Researcher: The target is UPF0260 protein D5R81_04100, from Gammaproteobacteria.

Target sequence: MPFWESKSLAEMSTEEWESLCDGCGKCCLNKLIDDDTEKLYYTNSACKLLNLKQCSCKKYKNRLSIIPECTVIKIQDLPELDWLPESCAYKRLYLGQKLPSWHPLITGSKSEMHKKGMSVRGKAVCKTKIDDIENHIVSWPLEFIE

Starting minibinder: GPRREARRLARELRAIGMRNQRPGVPFRLWTIQINGRQPLIPFEAVLSQVNPSPADRAEMRRLYDRANEYLRRL

Structure prediction before any mutation:
Amino acid sequence: MPFWESKSLAEMSTEEWESLCDGCGKCCLNKLIDDDTEKLYYTNSACKLLNLKQCSCKKYKNRLSIIPECTVIKIQDLPELDWLPESCAYKRLYLGQKLPSWHPLITGSKSEMHKKGMSVRGKAVCKTKIDDIENHIVSWPLEFIE
Amino acid sequence: GPRREARRLARELRAIGMRNQRPGVPFRLWTIQINGRQPLIPFEAVLSQVNPSPADRAEMRRLYDRANEYLRRL
């Protein structure tokens, strides 16, 4: 059995834990939270460090020096990270669900993820300033195909 | 906690904004989550939705600054 089916999240090595990330780039999207309802909305605006074609961080090793509040997904934080997309391996495994069939651990590359539209590639833009905030809200990060 | 206090202050700010909103411009108060903690949207964006008296504008600024103090702690 592969490690993500035979191990609990707490039993995974650092390398196994890190490999669960599909590289979709959705957590690098800026998000808006309605003060009244607390509902979270994704925007199409991405972190300045995200390479929009490769869906990878340009400066991953130094990202916390540049953006100290960058999201780092830890197992103890998962109960509070309900904003993660339904496609996120960390959320799915925490909820007892299987990895999506397109996941890079299953297919060997990001190719199927991109083909199925499960990443930010081709859909996100880089903006350093939000000035027509509601025009940037998008629903595609919430779409999920097993 | 700081989130709860910020929410209380934001509710007061929203009430003032709603009673001063420009015709046809629904008042919306957002926080922006950019890779972690987020403040309220810039005060200029809040003001663009309203036409307040000087007294109401001053109270909106006070509530905004105070709410953002708590939001920076998240």
């Amino acid at each position: 059995m592969p490690f993500w089916e035979s191990k609990s999240l707490a039993e995974m090595s650092t390398e196994e834990w890190e490999s669960l990330c599909d590289g979709c780039g959705k957590c690098c999207l800026n998000k808006l939270i309605d003060d009244d309802t607390e509902k979270l909305y994704y925007t199409n605006s991405a972190c300045k460090l995200l390479n929009l074609k490769q869906c990878s961080c340009k400066k991953y090793k130094n990202r916390l020096s540049i953006i100290p509040e960058c999201t780092v997904i830890k197992i103890q934080d998962l109960p509070e990270l309900d904003w993660l997309p339904e496609s996120c391996a960390y959320k799915r495994l925490y909820l007892g669900q299987k990895l999506p069939s397109w996941h890079p651990l299953i297919t060997g590359s990001k190719s199927e993820m991109h083909k199925k539209g499960m990443s930010v590639r081709g859909k996100a833009v880089c903006k350093t300033k939000i000035d027509d905030i509601e025009n940037h809200i998008v629903s595609w990060p919430l779409e999920f195909i097993e | 906690g700081p989130r709860r206090e910020a929410r209380r202050l934001a509710r007061e700010l929203r009430a003032i904004g709603m009673r001063n909103q420009r015709p046809g411009v629904p008042f919306r108060l957002w926080t922006i989550q950019i890779n972690g903690r987020q403040p309220l949207i810039p005060f200029e964006a809040v003001l663009s939705q309203v036409n307040p008296s000087p007294a109401d504008r001053a109270e909106m600024r006070r509530l905004y600054d105070r709410a953002n103090e708590y939001l920076r702690r998240l």

Modeller: All the structures and binding outcomes we discuss are computed, and none is measured.

Researcher: What does p.Ile34Pro/p.Ala45Arg do to the binder?

Modeller: Predicted binding is much weaker, so the starting design stays the parent. Originally, binder loop residue Ile34 rests against target Asn30, while Ala45 in helix 2 has no steady partner. The variant cannot be placed reliably on the target, and this pair alone cannot show which mutation is responsible.

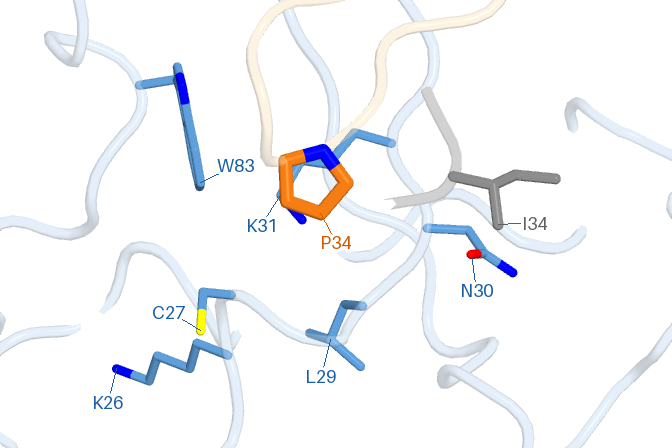
Binder p.Ile34Pro is laid onto the parent's pose near target Asn30 and Lys31, with the old side chain gray, the new one orange and target residues blue. Throughout, dashed lines are the polar contacts of just the one model drawn; a bond that most other predictions lack is treated as absent in the text.

Researcher: And p.Ile32Arg, in strand 1?

Modeller: It is a far poorer predicted binder. Binder Ile32 nestles against target Leu32 and Ile133, whereas arginine leaves no dependable pose. That hydrophobic patch probably accommodates a long, charged side chain badly.

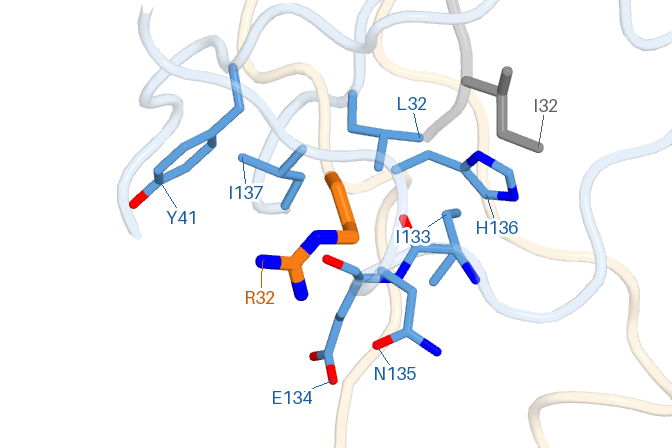
Binder p.Ile32Arg is laid onto the parent's pose near target Leu32, Tyr41 and Ile133.

Researcher: What about its neighbour, p.Thr31Arg?

Modeller: The modelled interaction gets much stronger, and this variant becomes the parent. Binder Thr31 pairs backbone to backbone with target Ile33 and also hydrogen-bonds to that backbone through its side chain. Arginine keeps the pairing, lies against Ile33 and forms salt bridges with target Asp35 and Glu38. Its reach and positive charge seem well suited to this acidic patch. Binder Arg14 also gains a hydrogen bond to the backbone of target Asp35.

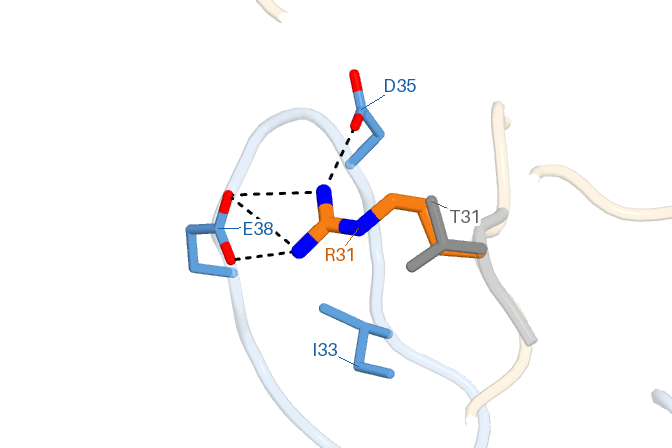
Binder p.Thr31Arg is shown with target Ile33, Asp35 and Glu38.

Researcher: How does p.Ile34Pro fare alone on this parent?

Modeller: It is predicted to weaken binding greatly. Binder Ile34 only grazes target Asn30 and Glu69 here, yet proline leaves the pose uncertain. The likely problem is the backbone: proline restricts its geometry and lacks an amide hydrogen, just where the binder's strand ends.

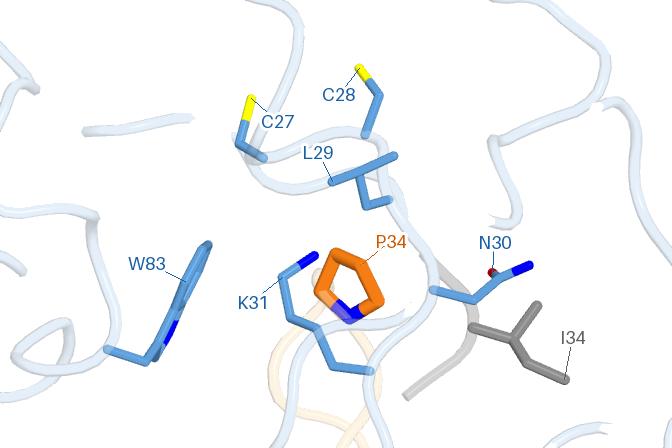
Binder p.Ile34Pro is laid onto the parent's pose near target Cys28, Asn30 and Lys31.

Researcher: What happens with p.Trp30Met/p.Arg31Phe?

Modeller: Predicted binding is far weaker. In the parent's strand, Trp30 lies against target Leu32, Ile33, Asp34, Tyr41 and Glu134, hydrogen-bonding to the last, while binder Arg31 supplies salt bridges. The variant has no reliable placement. Losing the broad ring, the charge or both could account for that.

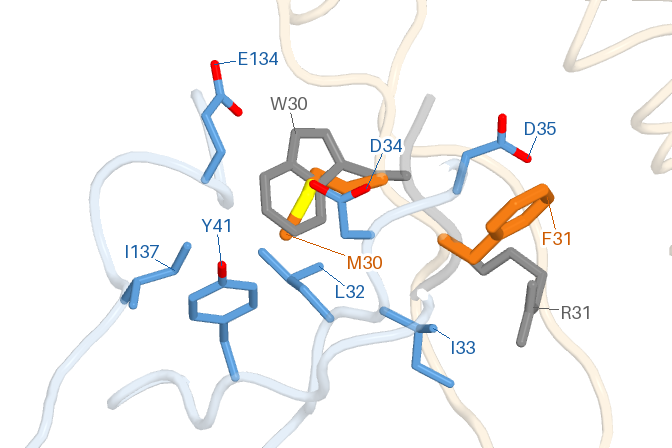
Binder p.Trp30Met/p.Arg31Phe is shown with target Ile33, Asp35, Tyr41 and Glu134.

Researcher: And p.Trp30Phe?

Modeller: Predicted binding is about the same, and the parent keeps tryptophan. Phenylalanine retains target Leu32, Asp34, Tyr41 and Glu134 as neighbours and trades Ile33 for Ile137. The hydrogen bond to Glu134 goes, as does the one from binder Arg14 to the target backbone. This suggests that aromatic packing matters more here than tryptophan's hydrogen bond.

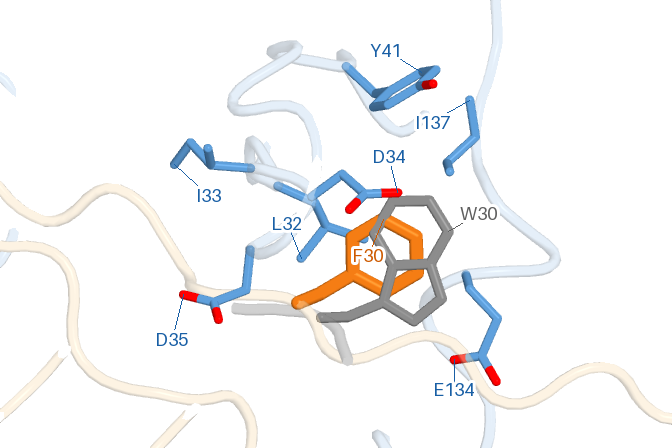
Binder p.Trp30Phe is shown with target Leu32, Tyr41, Glu134 and Ile137.

Researcher: What does p.Ala45Arg do by itself?

Modeller: It gives a better predicted binder and is carried forward. In the parent, Ala45 now touches target Asp131. Arginine instead reaches from helix 2 to target Asp132 and Glu134, forming a salt bridge with the latter, so complementary charge plausibly helps again. Meanwhile, target Glu69 gains packing with binder Ile34 and loses it with binder Arg37. Proline therefore looks like the cause of the earlier paired loss.

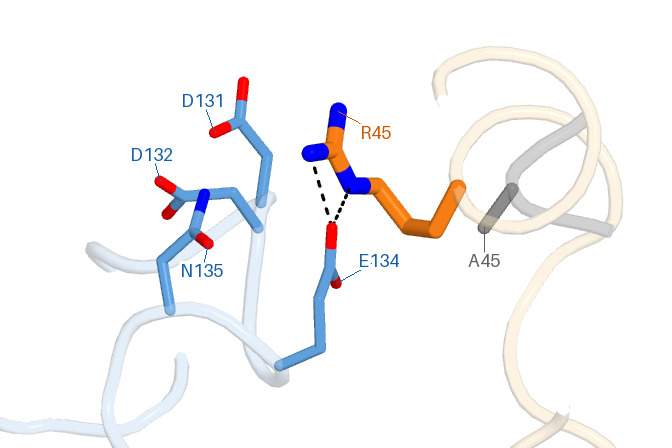
Binder p.Ala45Arg is shown with target Asp131, Asp132 and Glu134.

Researcher: How about p.Ile34Met/p.Asn35Met, in the loop after the strand?

Modeller: The pair is predicted to strengthen binding, and both mutations join the parent. The old residues lean on target Glu69, with binder Asn35 hydrogen-bonding to the backbone of target Pro68. Binder Met34 instead meets target Cys28, Cys47 and Cys70, and its backbone hydrogen-bonds to target Lys31. Binder Met35 settles among target Cys27, Cys70, Thr71, Ile73 and Trp83. Flexible, nonpolar side chains appear to suit this cysteine-rich surface, though neither mutation can be credited separately.

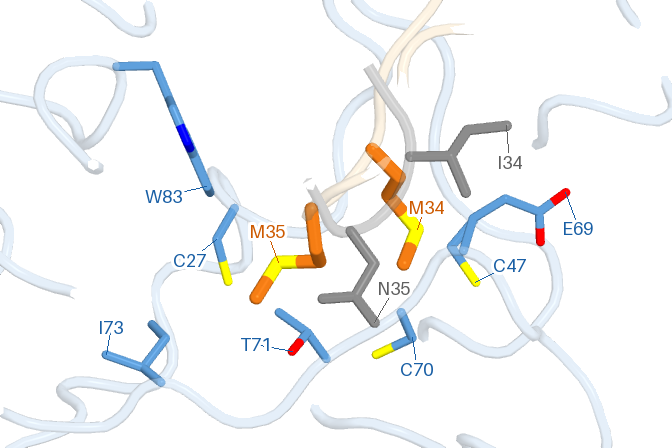
Binder p.Ile34Met/p.Asn35Met is shown near target Cys27, Cys47, Cys70 and Trp83, with the old binder laid onto the new pose.

Researcher: What comes of p.Ile41Val/p.Ser48Thr?

Modeller: The modelled interaction gets weaker. At binder loop position 41, either residue only brushes target Leu32 and Ile133. In helix 2, threonine loses serine's faint contact with target Glu134, while binder Gln33 gains contact with target Ile33. These small shifts do not clearly explain the loss.

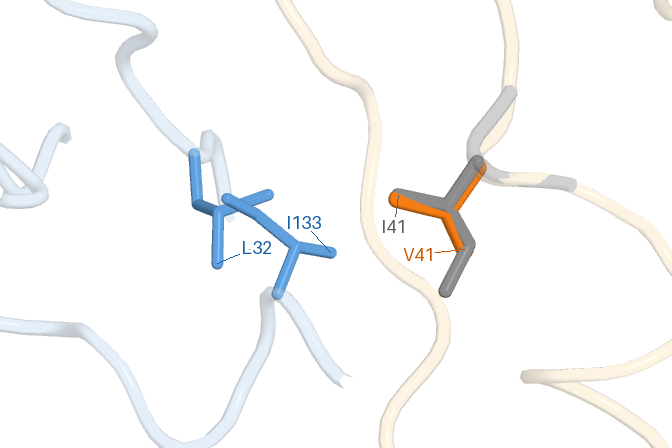
Binder p.Ile41Val is shown with target Leu32 and Ile133.

Researcher: And p.Arg14Glu, in helix 1?

Modeller: That makes a much poorer predicted binder. Binder Arg14 forms salt bridges with target Asp35 and Asp36. Glutamate removes them and puts a negative charge near Asp36, probably turning attraction into repulsion. Farther away, binder Met35 loses touch with target Cys27 and Ile73.

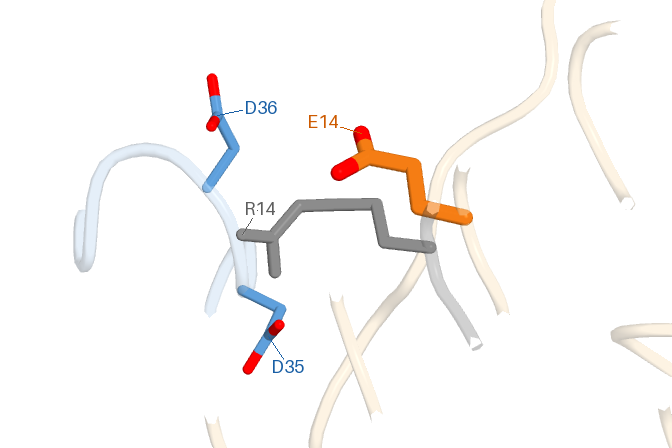
Binder p.Arg14Glu is shown with target Asp35 and Asp36.

Researcher: What about p.Leu29Asp, in the loop before the strand?

Modeller: Predicted binding is much weaker. Binder Leu29 lies against target Asp35, and their backbones hydrogen-bond. With aspartate, no trustworthy pose emerges. Charge repulsion could contribute, as could the loss of leucine's fit.

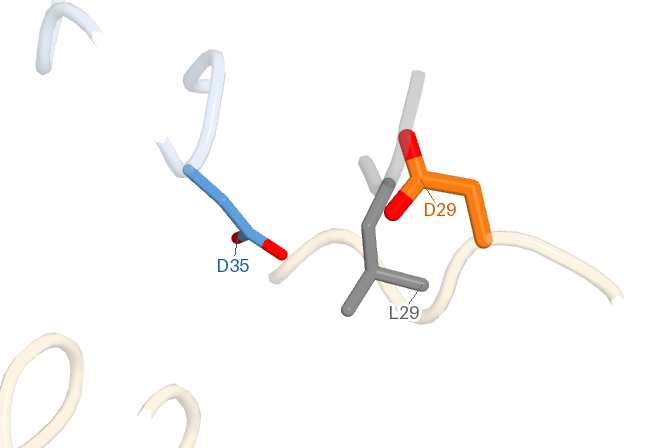
Binder p.Leu29Asp is shown with target Asp35.

Researcher: And the opposite charge, p.Leu29Lys?

Modeller: It too is predicted to weaken binding sharply. Lysine keeps leucine's contacts and adds salt bridges to target Asp35 and Asp36, and binder Arg31, Gln33 and Leu40 gain packing. However, binder Arg14 loses its bridge to target Asp35, and binder Arg45 its contact with target Asp132. The contacts do not readily explain so large a loss. With both charges disfavored, leucine's shape or nonpolar character may be what counts.

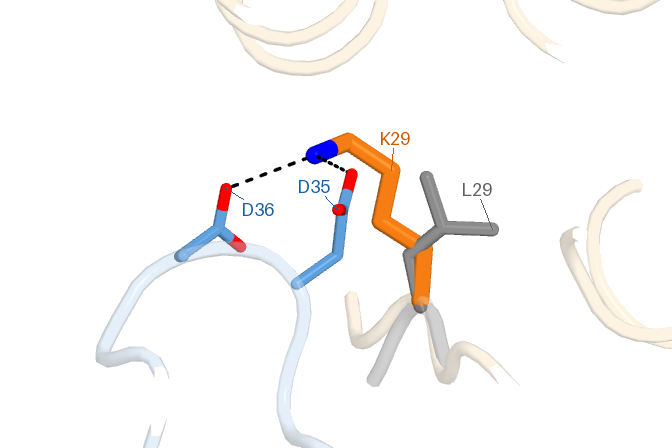
Binder p.Leu29Lys is shown with target Asp35 and Asp36.

Researcher: How does p.Arg31Tyr compare with the parent?

Modeller: The modelled interaction gets far weaker. Tyrosine preserves the backbone pairing and packing with target Ile33, and it touches and hydrogen-bonds to target Asp35, but the salt bridges to Asp35 and Glu38 disappear. Among other shifts, binder Met34 loses its hydrogen bond to target Lys31, while binder Arg45 gains a bridge to target Asp132. A neutral hydrogen bond seems a poor substitute for positive charge at position 31.

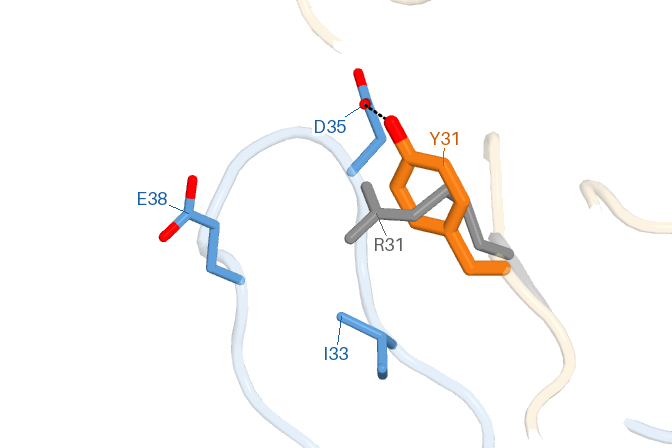
Binder p.Arg31Tyr is shown with target Ile33, Asp35 and Glu38.

Researcher: What does p.Trp30Leu/p.Met35Leu do?

Modeller: It yields a far poorer predicted binder. Of tryptophan's partners, binder Leu30 keeps only target Asp34 and Glu134. Binder Leu35 gains a backbone hydrogen bond with target Glu69 but no longer reaches Cys27, Ile73 or Trp83. Binder Arg28 and Met34 also lose contacts. Reduced hydrophobic coverage is a likely cause, though the mutations' shares cannot be separated.

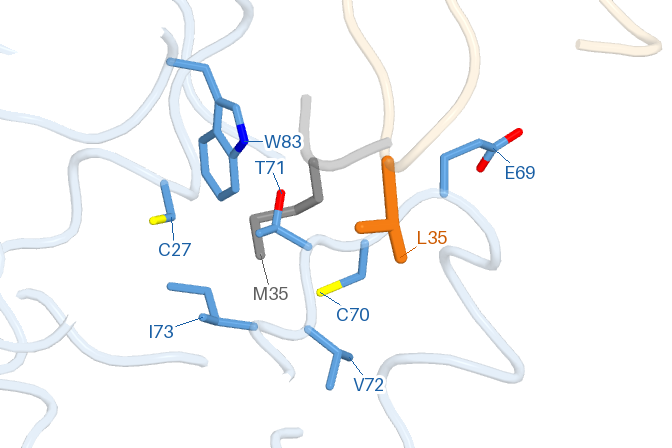
Binder p.Met35Leu is shown with target Cys27, Glu69, Cys70, Ile73 and Trp83.

Researcher: And p.Leu29Tyr?

Modeller: Predicted binding is far weaker. Where leucine sits against target Asp35 and pairs with its backbone, tyrosine leaves the binder without a reliable placement. An acid, a base and an aromatic ring all fare badly here, which suggests a need for leucine's particular aliphatic fit.

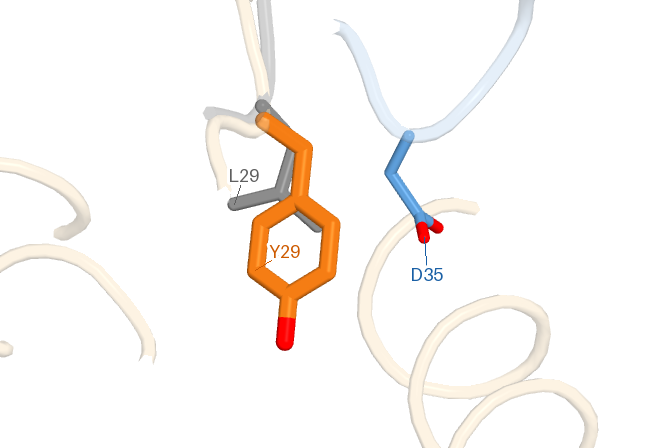
Binder p.Leu29Tyr is shown with target Asp35.

Researcher: What about p.Ala10His/p.Met35Tyr?

Modeller: The modelled interaction gets weaker. In binder helix 1, His10 makes fuller contact with target Asp35 than alanine does. Binder Tyr35 exchanges methionine's largely nonpolar surroundings for contact with target Glu69 and a hydrogen bond to target Asp77. Binder Arg31 and Gln33 gain contacts, while Ile32 and Met34 lose some. The rigid ring may not fit where methionine does, but histidine's part is unresolved.

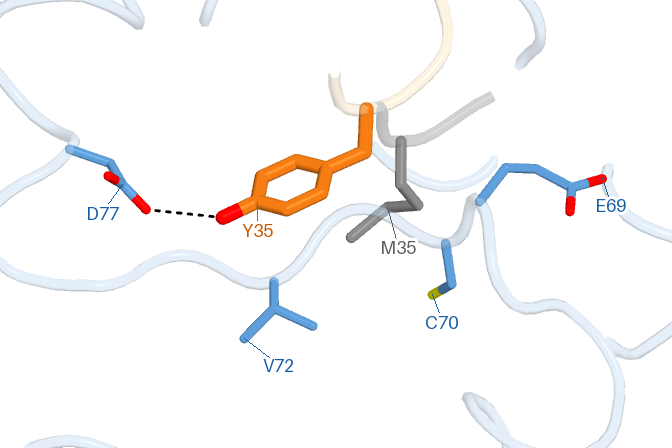
Binder p.Met35Tyr is shown near target Glu69, Cys70 and Asp77, with the old binder laid onto the new pose.

Researcher: Which variant ranks highest overall?

Modeller: The one carrying p.Thr31Arg/p.Ile34Met/p.Asn35Met/p.Ala45Arg. Its predicted binding is much stronger than the starting design's, and its interface is modelled with confidence.

Its sequence is: GPRREARRLARELRAIGMRNQRPGVPFRLWRIQMMGRQPLIPFERVLSQVNPSPADRAEMRRLYDRANEYLRRL

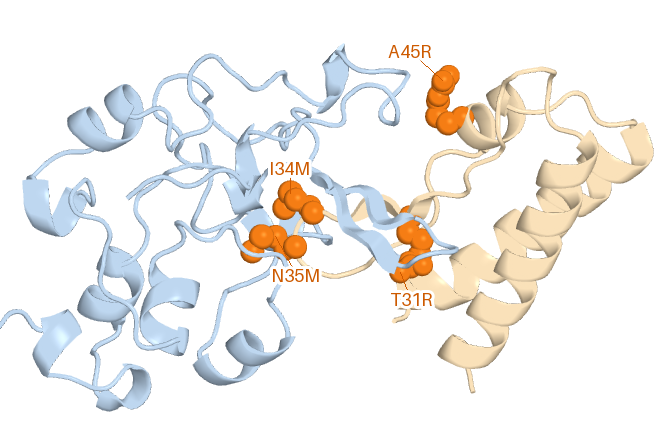
The whole final complex is shown with the target pale blue, the binder pale orange and the side chains that differ from the start as orange spheres.

Researcher: So what does this target want from a binder?

Modeller: The predictions favor a binder whose residues 29, 31 and 33 pair their backbones with target Asp35, Ile33 and Lys31, respectively. Along that binder segment, they favor leucine at 29, tryptophan or phenylalanine at 30, and a nonpolar residue such as isoleucine at 32. Methionines at 34 and 35, supported as a pair, extend the interface across the target's cysteine-rich surface toward Trp83.

They also favor well-placed positive charge: binder Arg14 facing target Asp35 and Asp36, binder Arg31 facing target Asp35 and Glu38, and binder Arg45 facing target Glu134.

In the binder, they argue against proline at 34, arginine at 32, glutamate at 14, tyrosine at 31, and aspartate, lysine or tyrosine at 29. Nonaromatic residues at 30 and replacements for Met35 also look unfavorable, though that evidence comes only from paired mutations. Even beside this acidic surface, extra salt bridges do not guarantee stronger predicted binding, so the predictions favor adding charge only where it leaves the nonpolar fit intact.